# Recognizing a Charged, Partly Nonpolar Protein Surface

A surface that mixes acidic, basic and nonpolar side chains poses a double problem: a binder must cover the hydrocarbon while compensating any charge it takes out of water. Here the surface belonged to a bacterial pyridoxamine 5'-phosphate oxidase N-terminal domain-containing protein, and the binder was a nanobody. No binder was made or assayed; all structures and binding effects were predicted.

Target: MPLSPDVRALLEEPNFAHLATLMPDGSPHSAPVWVGVEGDRILIATGDGSLKGKNTKRDPRVSLSVVAMDNPYREAQLRGRVVERRPDPKLEVIDRISRKYTGKEFSMRGNPEQRVVLVIEVERARYTVLPFRHALPKHG

Starting nanobody: QVQLQESGGGLVQAGGSLRLSCAASGSVSSFSFMGWYRQAPGKQREFVAISNKRLTRYAGSVKGRFTISRDNAKNTVYLQMNSLEPEDTAVYYCNVLKDLEDYWGQGTQVTVSA

Modelled complex:
């Protein structure tokens, strides 16, 4: 589905997304991940043998929750599925995602043949700005 | 799509200063990295400086001499280059990473004479 401008902004900004996948017994597993956006699809770079890699190979259904790092009440909830598992043996996609988050290419260069990109088609999306003020001081 | 236009290059004596500017057309978030790379004749393009809302980083060879700054209202990034050396002679390219794509300017020539 097309990404709304507000959802696109959350995904393009260097926010952590929390990826939920299904374990073999159907129970949920959740982990923080980096994301990229390619057209209206979400990219997650990972190891093919990782837990999220294995879970999505068995069952492609996923969800993502994202909050903005500068306003934790600006949030998105996304449901979708992995529609492609793209090899990244030259680390090109993970390097661009790493530059988005850290300004540096990806530092963990071992086992490049195991690197894949999960391409996620979004099926449902919800964007919300909750009316709360966070009690943390402004970082300098 | 993002279009980038550099300005401020030129000829300067060693020890001198220049200020480069790069204006972006199109939407560039303050969280997106904008920055500068350079390419001397016969060499690979190399990183110089990069900045977003939270992070600024310099190549070791320019740290302390160059300062990157950004005017988000004008969608413009600057590179203040002080204490220039002949080894700084290169074409300087503006860069933006958006939607996992690199956008580049056409480049501006900086020549530092001995």
């Amino acid at each position: 589905m097309p990404l709304s401008p507000d959802v696109r902004a959350l995904l393009e900004e260097p926010n952590f997304a929390h990826l939920a996948t299904l374990m073999p017994d159907g129970s949920p597993h959740s982990a923080p991940v980096w994301v990229g956006v390619e057209g209206d699809r979400i990219l997650i770079a990972t190891g093919d043998g990782s837990l999220k890699g294995k879970n999505t190979k068995r069952d492609p259904r996923v969800s993502l929750s994202v909050v903005a790092m500068d306003n934790p009440y600006r949030e998105a909830q996304l449901r979708g599925r992995v529609v492609e598992r793209r090899p990244d043996p030259k680390l090109e996609v993970i390097d661009r995602i790493s530059r988005k988050y850290t300004g540096k290419e990806f530092s963990m260069r071992g086992n490049p043949e195991q690197r894949v990109v999960l391409v996620i088609e979004v099926e449902r999306a919800r964007y919300t700005v909750l009316p709360f003020r966070h009690a943390l001081p402004k970082h300098g | 799509q993002v279009q980038l236009q550099e300005s401020g290059g030129g000829l300067v004596q060693a020890g001198g200063s220049l200020r480069l500017s790069c204006a972006a057309s199109g939407s560039v978030s303050s969280f997106s990295f904008m920055g500068w790379y350079r390419q001397a004749p016969g060499k690979q393009r190399e990183f110089v400086a990069i900045s977003n809302k939270r992070l600024t980083r310099y190549a070791g060879s320019v740290k302390g001499r160059f300062t990157i700054s950004r005017d988000n209202a004008k969608n413009t990034v600057y590179l203040q280059m002080n204490s220039l050396e002949p080894e700084d002679t290169a074409v300087y390219y503006c860069n933006v990473l958006k939607d996992l794509e690199d956008y580049w300017g056409q480049g501006t020539q900086v020549t530092v004479s001995a």

Numbering ran sequentially along each chain, not by an antibody scheme. Each design was built on the incumbent, the best so far. Edited residues belonged to the binder, and their contact partners to the target.

## Phe31Glu, Arg54Lys, Arg57Trp

Phe31 in CDR1 lay against Glu13, Pro14 and Asp70. In CDR2, Arg54 grazed Met69 and Asp70, while Arg57 met Lys104 and hydrogen-bonded to the Gly103 backbone. The edits greatly weakened predicted binding, leaving no reliable pose. A carboxylate beside two target acids may have contributed.

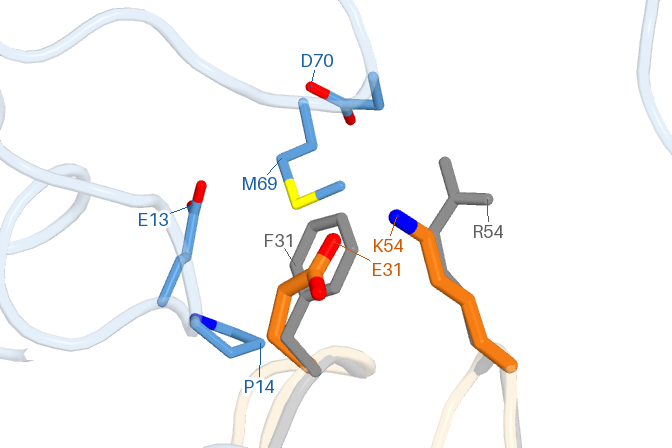
Phe31Glu and Arg54Lys overlaid on the earlier pose near Glu13, Pro14, Met69 and Asp70, with old side chains gray, new ones orange and target residues blue. Only one of the repeated predictions is pictured each time, with dashes for its possible hydrogen bonds; some don't hold up in repeat predictions, and the text doesn't count them.

## Arg54Asp, Leu55Tyr, Asp102Glu

Arg54 skimmed Met69 and Asp70, Leu55 brushed Thr102, and Asp102 in CDR3 formed salt bridges with Arg96 and Arg99. The design was expected to fall far short of the incumbent, and its placement was uncertain. Glutamate kept the charge but perhaps overreached; Asp54 might also have repelled the target's Asp70.

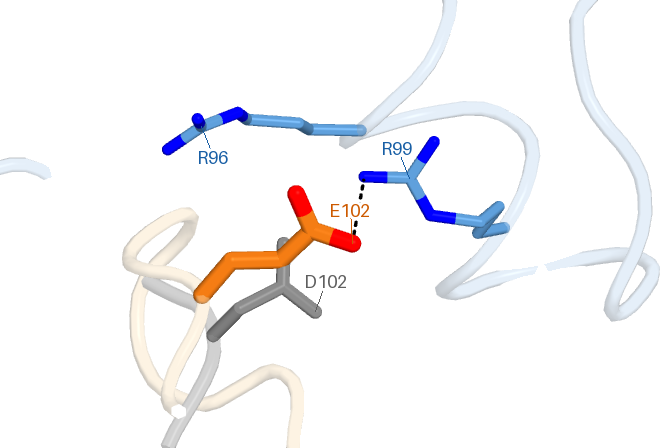
Asp102Glu beside target Arg96 and Arg99.

## Phe33Ala, Arg57Asn, Asp99Ser

Phe33 covered Arg99, Lys100, Thr102 and Gly103; Arg57 held the Gly103 backbone; Asp99 sat near the like-charged Glu12. The modelled binder now bound less readily. Ser99 hydrogen-bonded to Glu12, but Ala33 lost steady contact and Asn57 only grazed the target's loop. Losing Arg57's hydrogen bond was one possible cost.

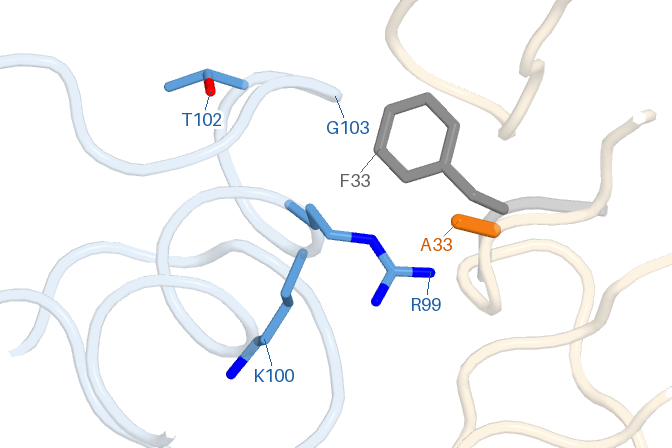
Phe33Ala beside target Arg99, Lys100, Thr102 and Gly103.

## Ser29Phe, Phe33Val, Arg57Phe

Ser29 had no steady partner, whereas Phe33 and Arg57 both met the stretch around Gly103. Under these edits, predicted affinity fell steeply and no dependable pose emerged. Phenylalanine could not donate Arg57's hydrogen bond, which may have mattered.

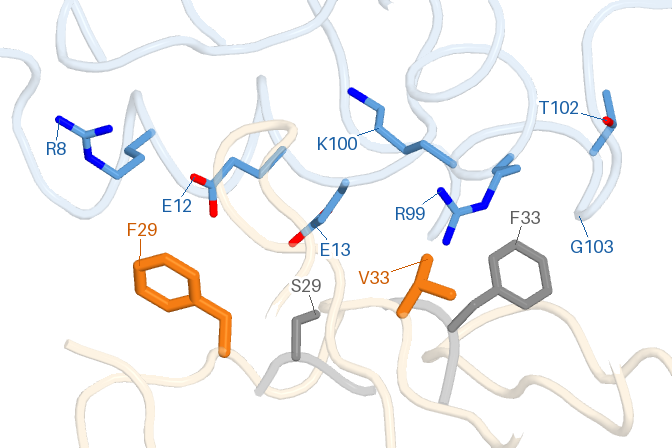
Phe33Val and Ser29Phe with target Glu12, Glu13 and Arg99 to Gly103.

## Phe31Pro, Asp99Gly, Leu100Val

Phe31 touched Glu13, Pro14 and Asp70, and Asp99 faced Glu12. Leu100 nestled against Gly36, Arg96 and Ile97. The edits yielded a far looser predicted binder with no settled position. Valine may have been too short, and proline and glycine could have disturbed the loops.

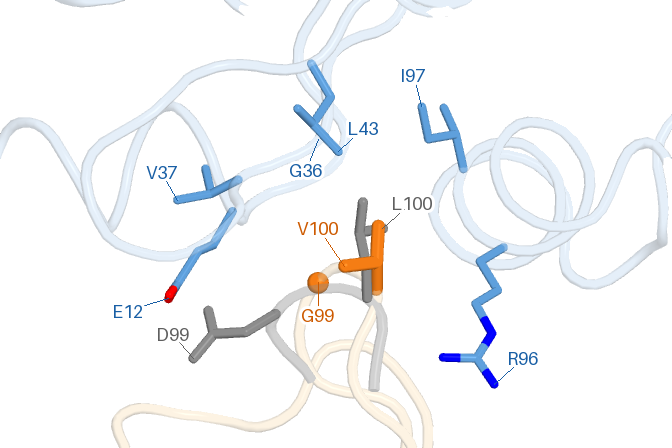
Leu100Val and Asp99Gly overlaid on the earlier pose near target Glu12, Gly36, Arg96 and Ile97.

## Ser29Thr, Asp99Ser, Leu100Tyr

Ser29 was unengaged, Asp99 neighbored Glu12, and Leu100 occupied the niche by Gly36 and Ile97. These edits sharply weakened computed binding, and the complex was poorly defined. Tyrosine's broad, polar-tipped ring plausibly misfitted the niche.

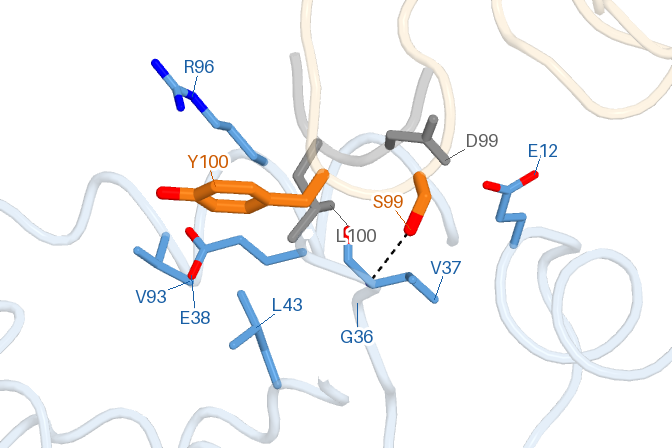
Leu100Tyr and Asp99Ser near target Glu12, Gly36, Val37 and Leu43.

## Arg54Phe, Leu55Ile, Asp99Ser

Arg54 had marginal contact with Met69 and Asp70, as did Leu55 with Thr102; Asp99 confronted Glu12. The design was expected to surpass the incumbent, and replaced it. Phe54 brushed Pro14, Ile55 settled against Thr102, and Ser99 hydrogen-bonded to Glu12. Trading repulsion for a hydrogen bond probably helped, although Ser99 had not rescued earlier combinations.

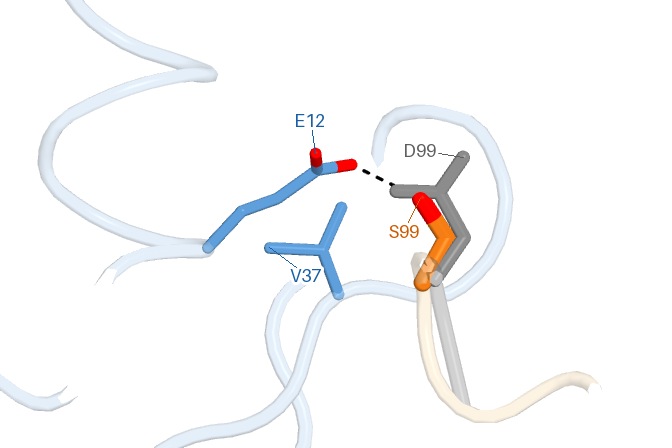
Asp99Ser beside target Glu12 and Val37.

## Lys53Phe, Arg57Gly, Asp102Gly

Lys53 paired with Asp70, Arg57 with the Gly103 backbone, and Asp102 with Arg96 and Arg99. The binder was now predicted to bind much less readily, without a credible pose. Stripping these polar anchors together likely left too little to orient it.

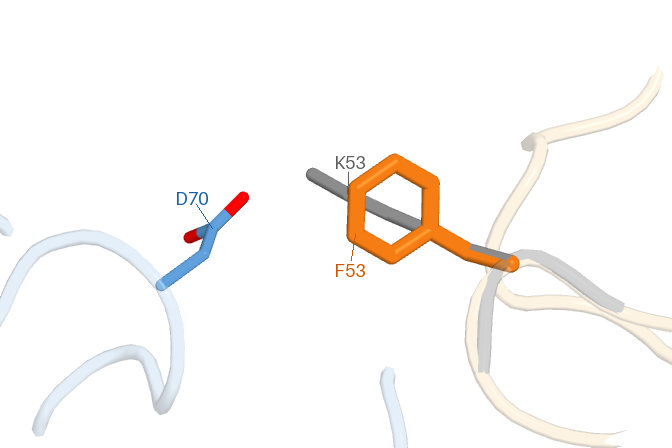
Lys53Phe overlaid on the earlier pose beside target Asp70.

## Phe31Tyr, Ile50Tyr, Leu100Ile

Phe31 adjoined Glu13, Pro14 and Asp70, Ile50 rested on Gly103, and Leu100 filled its niche. Computed affinity dropped heavily, and the pose became unreliable. Nonpolar character alone was apparently insufficient: isoleucine's earlier branching or either tyrosine's added bulk could have spoiled the fit.

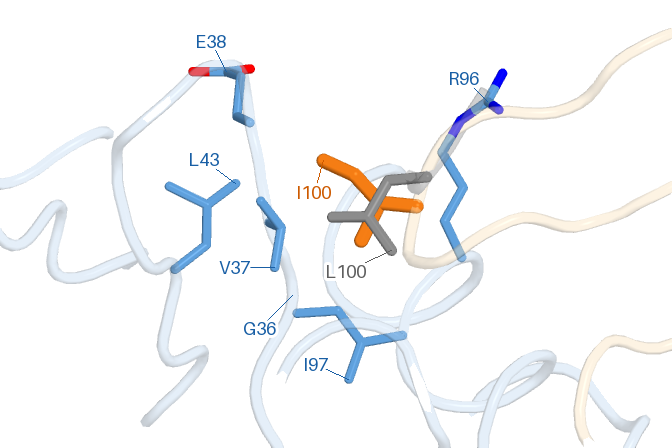
Leu100Ile among target Gly36, Val37, Leu43, Arg96 and Ile97.

## Asn95Gln, Glu101Gln, Asp102Gln

Asn95 grazed Arg99, Glu101 grazed Arg96, and Asp102 bridged both. The edits gave a much looser modelled binder of uncertain orientation. Neutral amides probably could not replace carboxylates opposite these arginines.

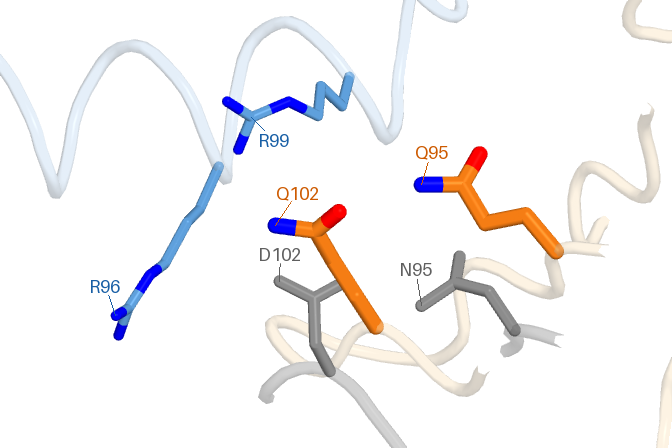
Asp102Gln and Asn95Gln beside target Arg96 and Arg99.

## Phe33Ala, Met34Val, Thr56Ile

Phe33 lay across Arg99, Lys100, Thr102 and Gly103; Met34 and Thr56 had no lasting contacts. The edits strengthened predicted binding and were carried forward. None of the new side chains engaged the target, but the pose shifted: the binder's Ser32 hydrogen-bonded to Glu12's side chain and backbone, while Phe31 left Glu13 and Pro14. The gain seemingly came from this reseating. Phe33Ala had earlier appeared in a losing design, so its value may have depended on context.

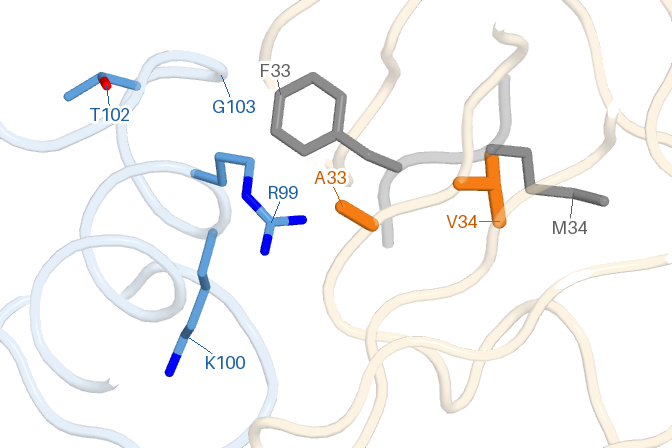
Phe33Ala and Met34Val near target Arg99, Lys100, Thr102 and Gly103.

## Ser30Pro, Ile55Ser, Glu101Arg

Ser30 skimmed Glu12, Ile55 leaned on Thr102, and Glu101 now lacked a steady partner. The design was expected to outperform the incumbent, and succeeded it. Pro30 met Ala9, Ser55 disengaged, and Arg101 brushed Arg96. The binder's Leu100 reached Val37 but lost its backbone hydrogen bond to Arg96. The new nonpolar contacts perhaps outweighed the losses.

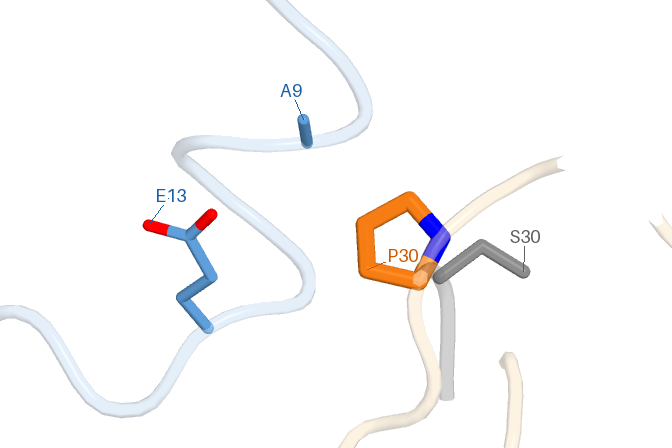
Ser30Pro beside target Ala9 and Glu13.

## Phe31Thr, Ser99Gly, Arg101Tyr

Phe31 only grazed Glu12, and Arg101 only grazed Arg96, while Ser99 hydrogen-bonded to Glu12 through side chain and backbone. The modelled binder now bound far less readily and had no trustworthy pose. Glycine removed the hydroxyl and may have loosened CDR3.

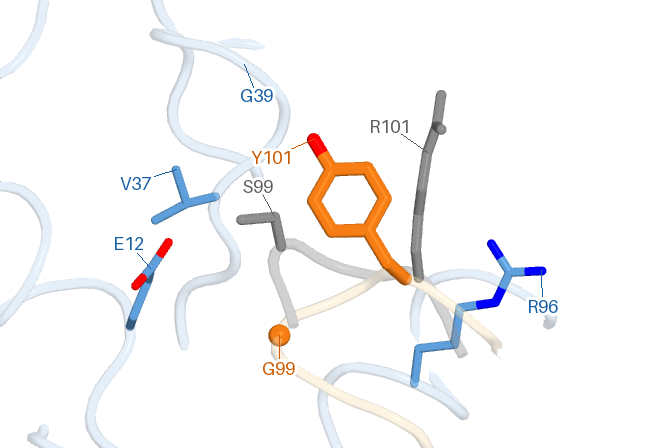
Ser99Gly and Arg101Tyr near target Glu12, Val37 and Arg96.

## Asn52Ser, Leu97Val, Leu100Asp

Asn52 touched Pro14 and hydrogen-bonded to the Lys100 backbone. Leu97 lay along Arg96, Arg99 and Lys100, and Leu100 contacted Gly36, Val37, Leu43, Arg96 and Ile97. Predicted affinity plunged, leaving the placement unresolved. Burying aspartate among hydrocarbon was probably costly, as shortening the other side chains may have been.

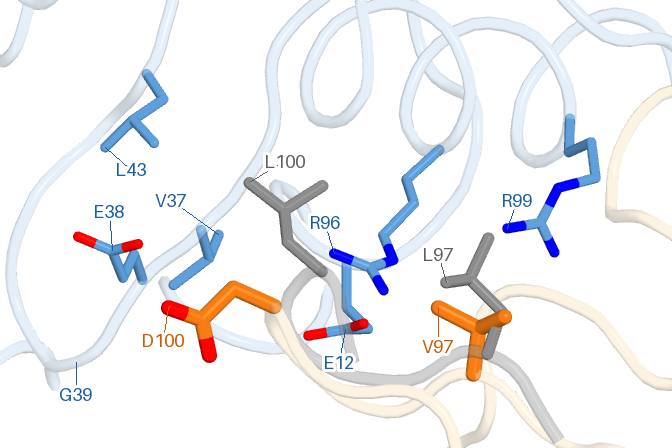
Leu100Asp and Leu97Val overlaid on the earlier pose near target Val37, Leu43, Arg96 and Arg99.

## Ser32Arg, Phe54Val, Leu100Arg

Ser32 bonded to Glu12 and touched Lys100, Phe54 now covered Pro14, Met69 and Asp70, and Leu100 remained in its niche. The edits yielded a far looser predicted binder without a convincing pose. Arginine likely suited neither Ser32's close quarters nor a nonpolar niche bordered by the target's Arg96.

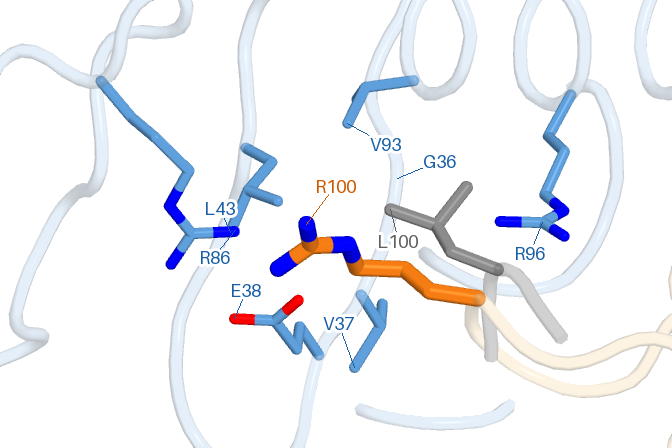
Leu100Arg overlaid on the earlier pose near target Gly36, Val37, Leu43 and Arg96.

## The resulting nanobody

The best design carried Ser30Pro, Phe33Ala, Met34Val, Arg54Phe, Leu55Ser, Thr56Ile, Asp99Ser and Glu101Arg. It had a confidently modelled interface and was predicted to bind far better than the start.

Final nanobody: QVQLQESGGGLVQAGGSLRLSCAASGSVSPFSAVGWYRQAPGKQREFVAISNKFSIRYAGSVKGRFTISRDNAKNTVYLQMNSLEPEDTAVYYCNVLKSLRDYWGQGTQVTVSA

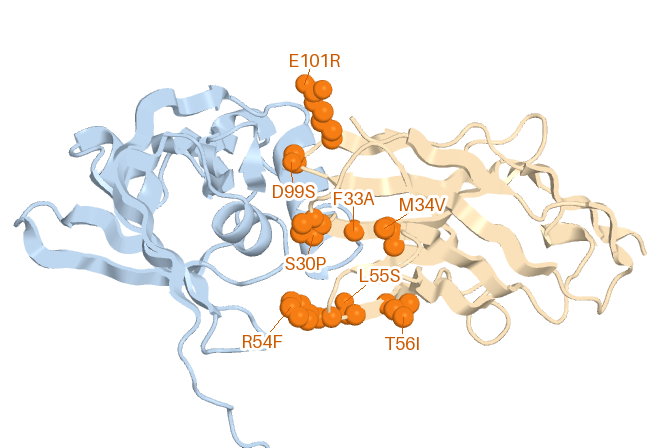
The final complex, target pale blue and binder pale orange, with side chains differing from the start as orange spheres.

## What the target asked of a binder

Because edits came in groups, each positional preference remained an inference. The predictions favored leucine at binder position 100, in the niche by the target's Val37, Leu43 and Ile97, with Leu97 alongside the basic helix. Charges were best matched: the binder's Asp102 against Arg96 and Arg99, and its Lys53 against Glu13 and Asp70. Small hydroxyls at positions 32 and 99 suited the target's Glu12. The binder's Asn52 and Arg57 bonded to target backbone, while its Pro30, Ile50 and Phe54 supplied nonpolar cover.

The predictions argued against an acid facing the target's Glu12, against charge or altered shape at binder position 100, and against replacing Arg57 or Asp102. Every design that changed the binder's Phe31 also fared far worse, even after its contacts had faded, which the interface alone did not explain.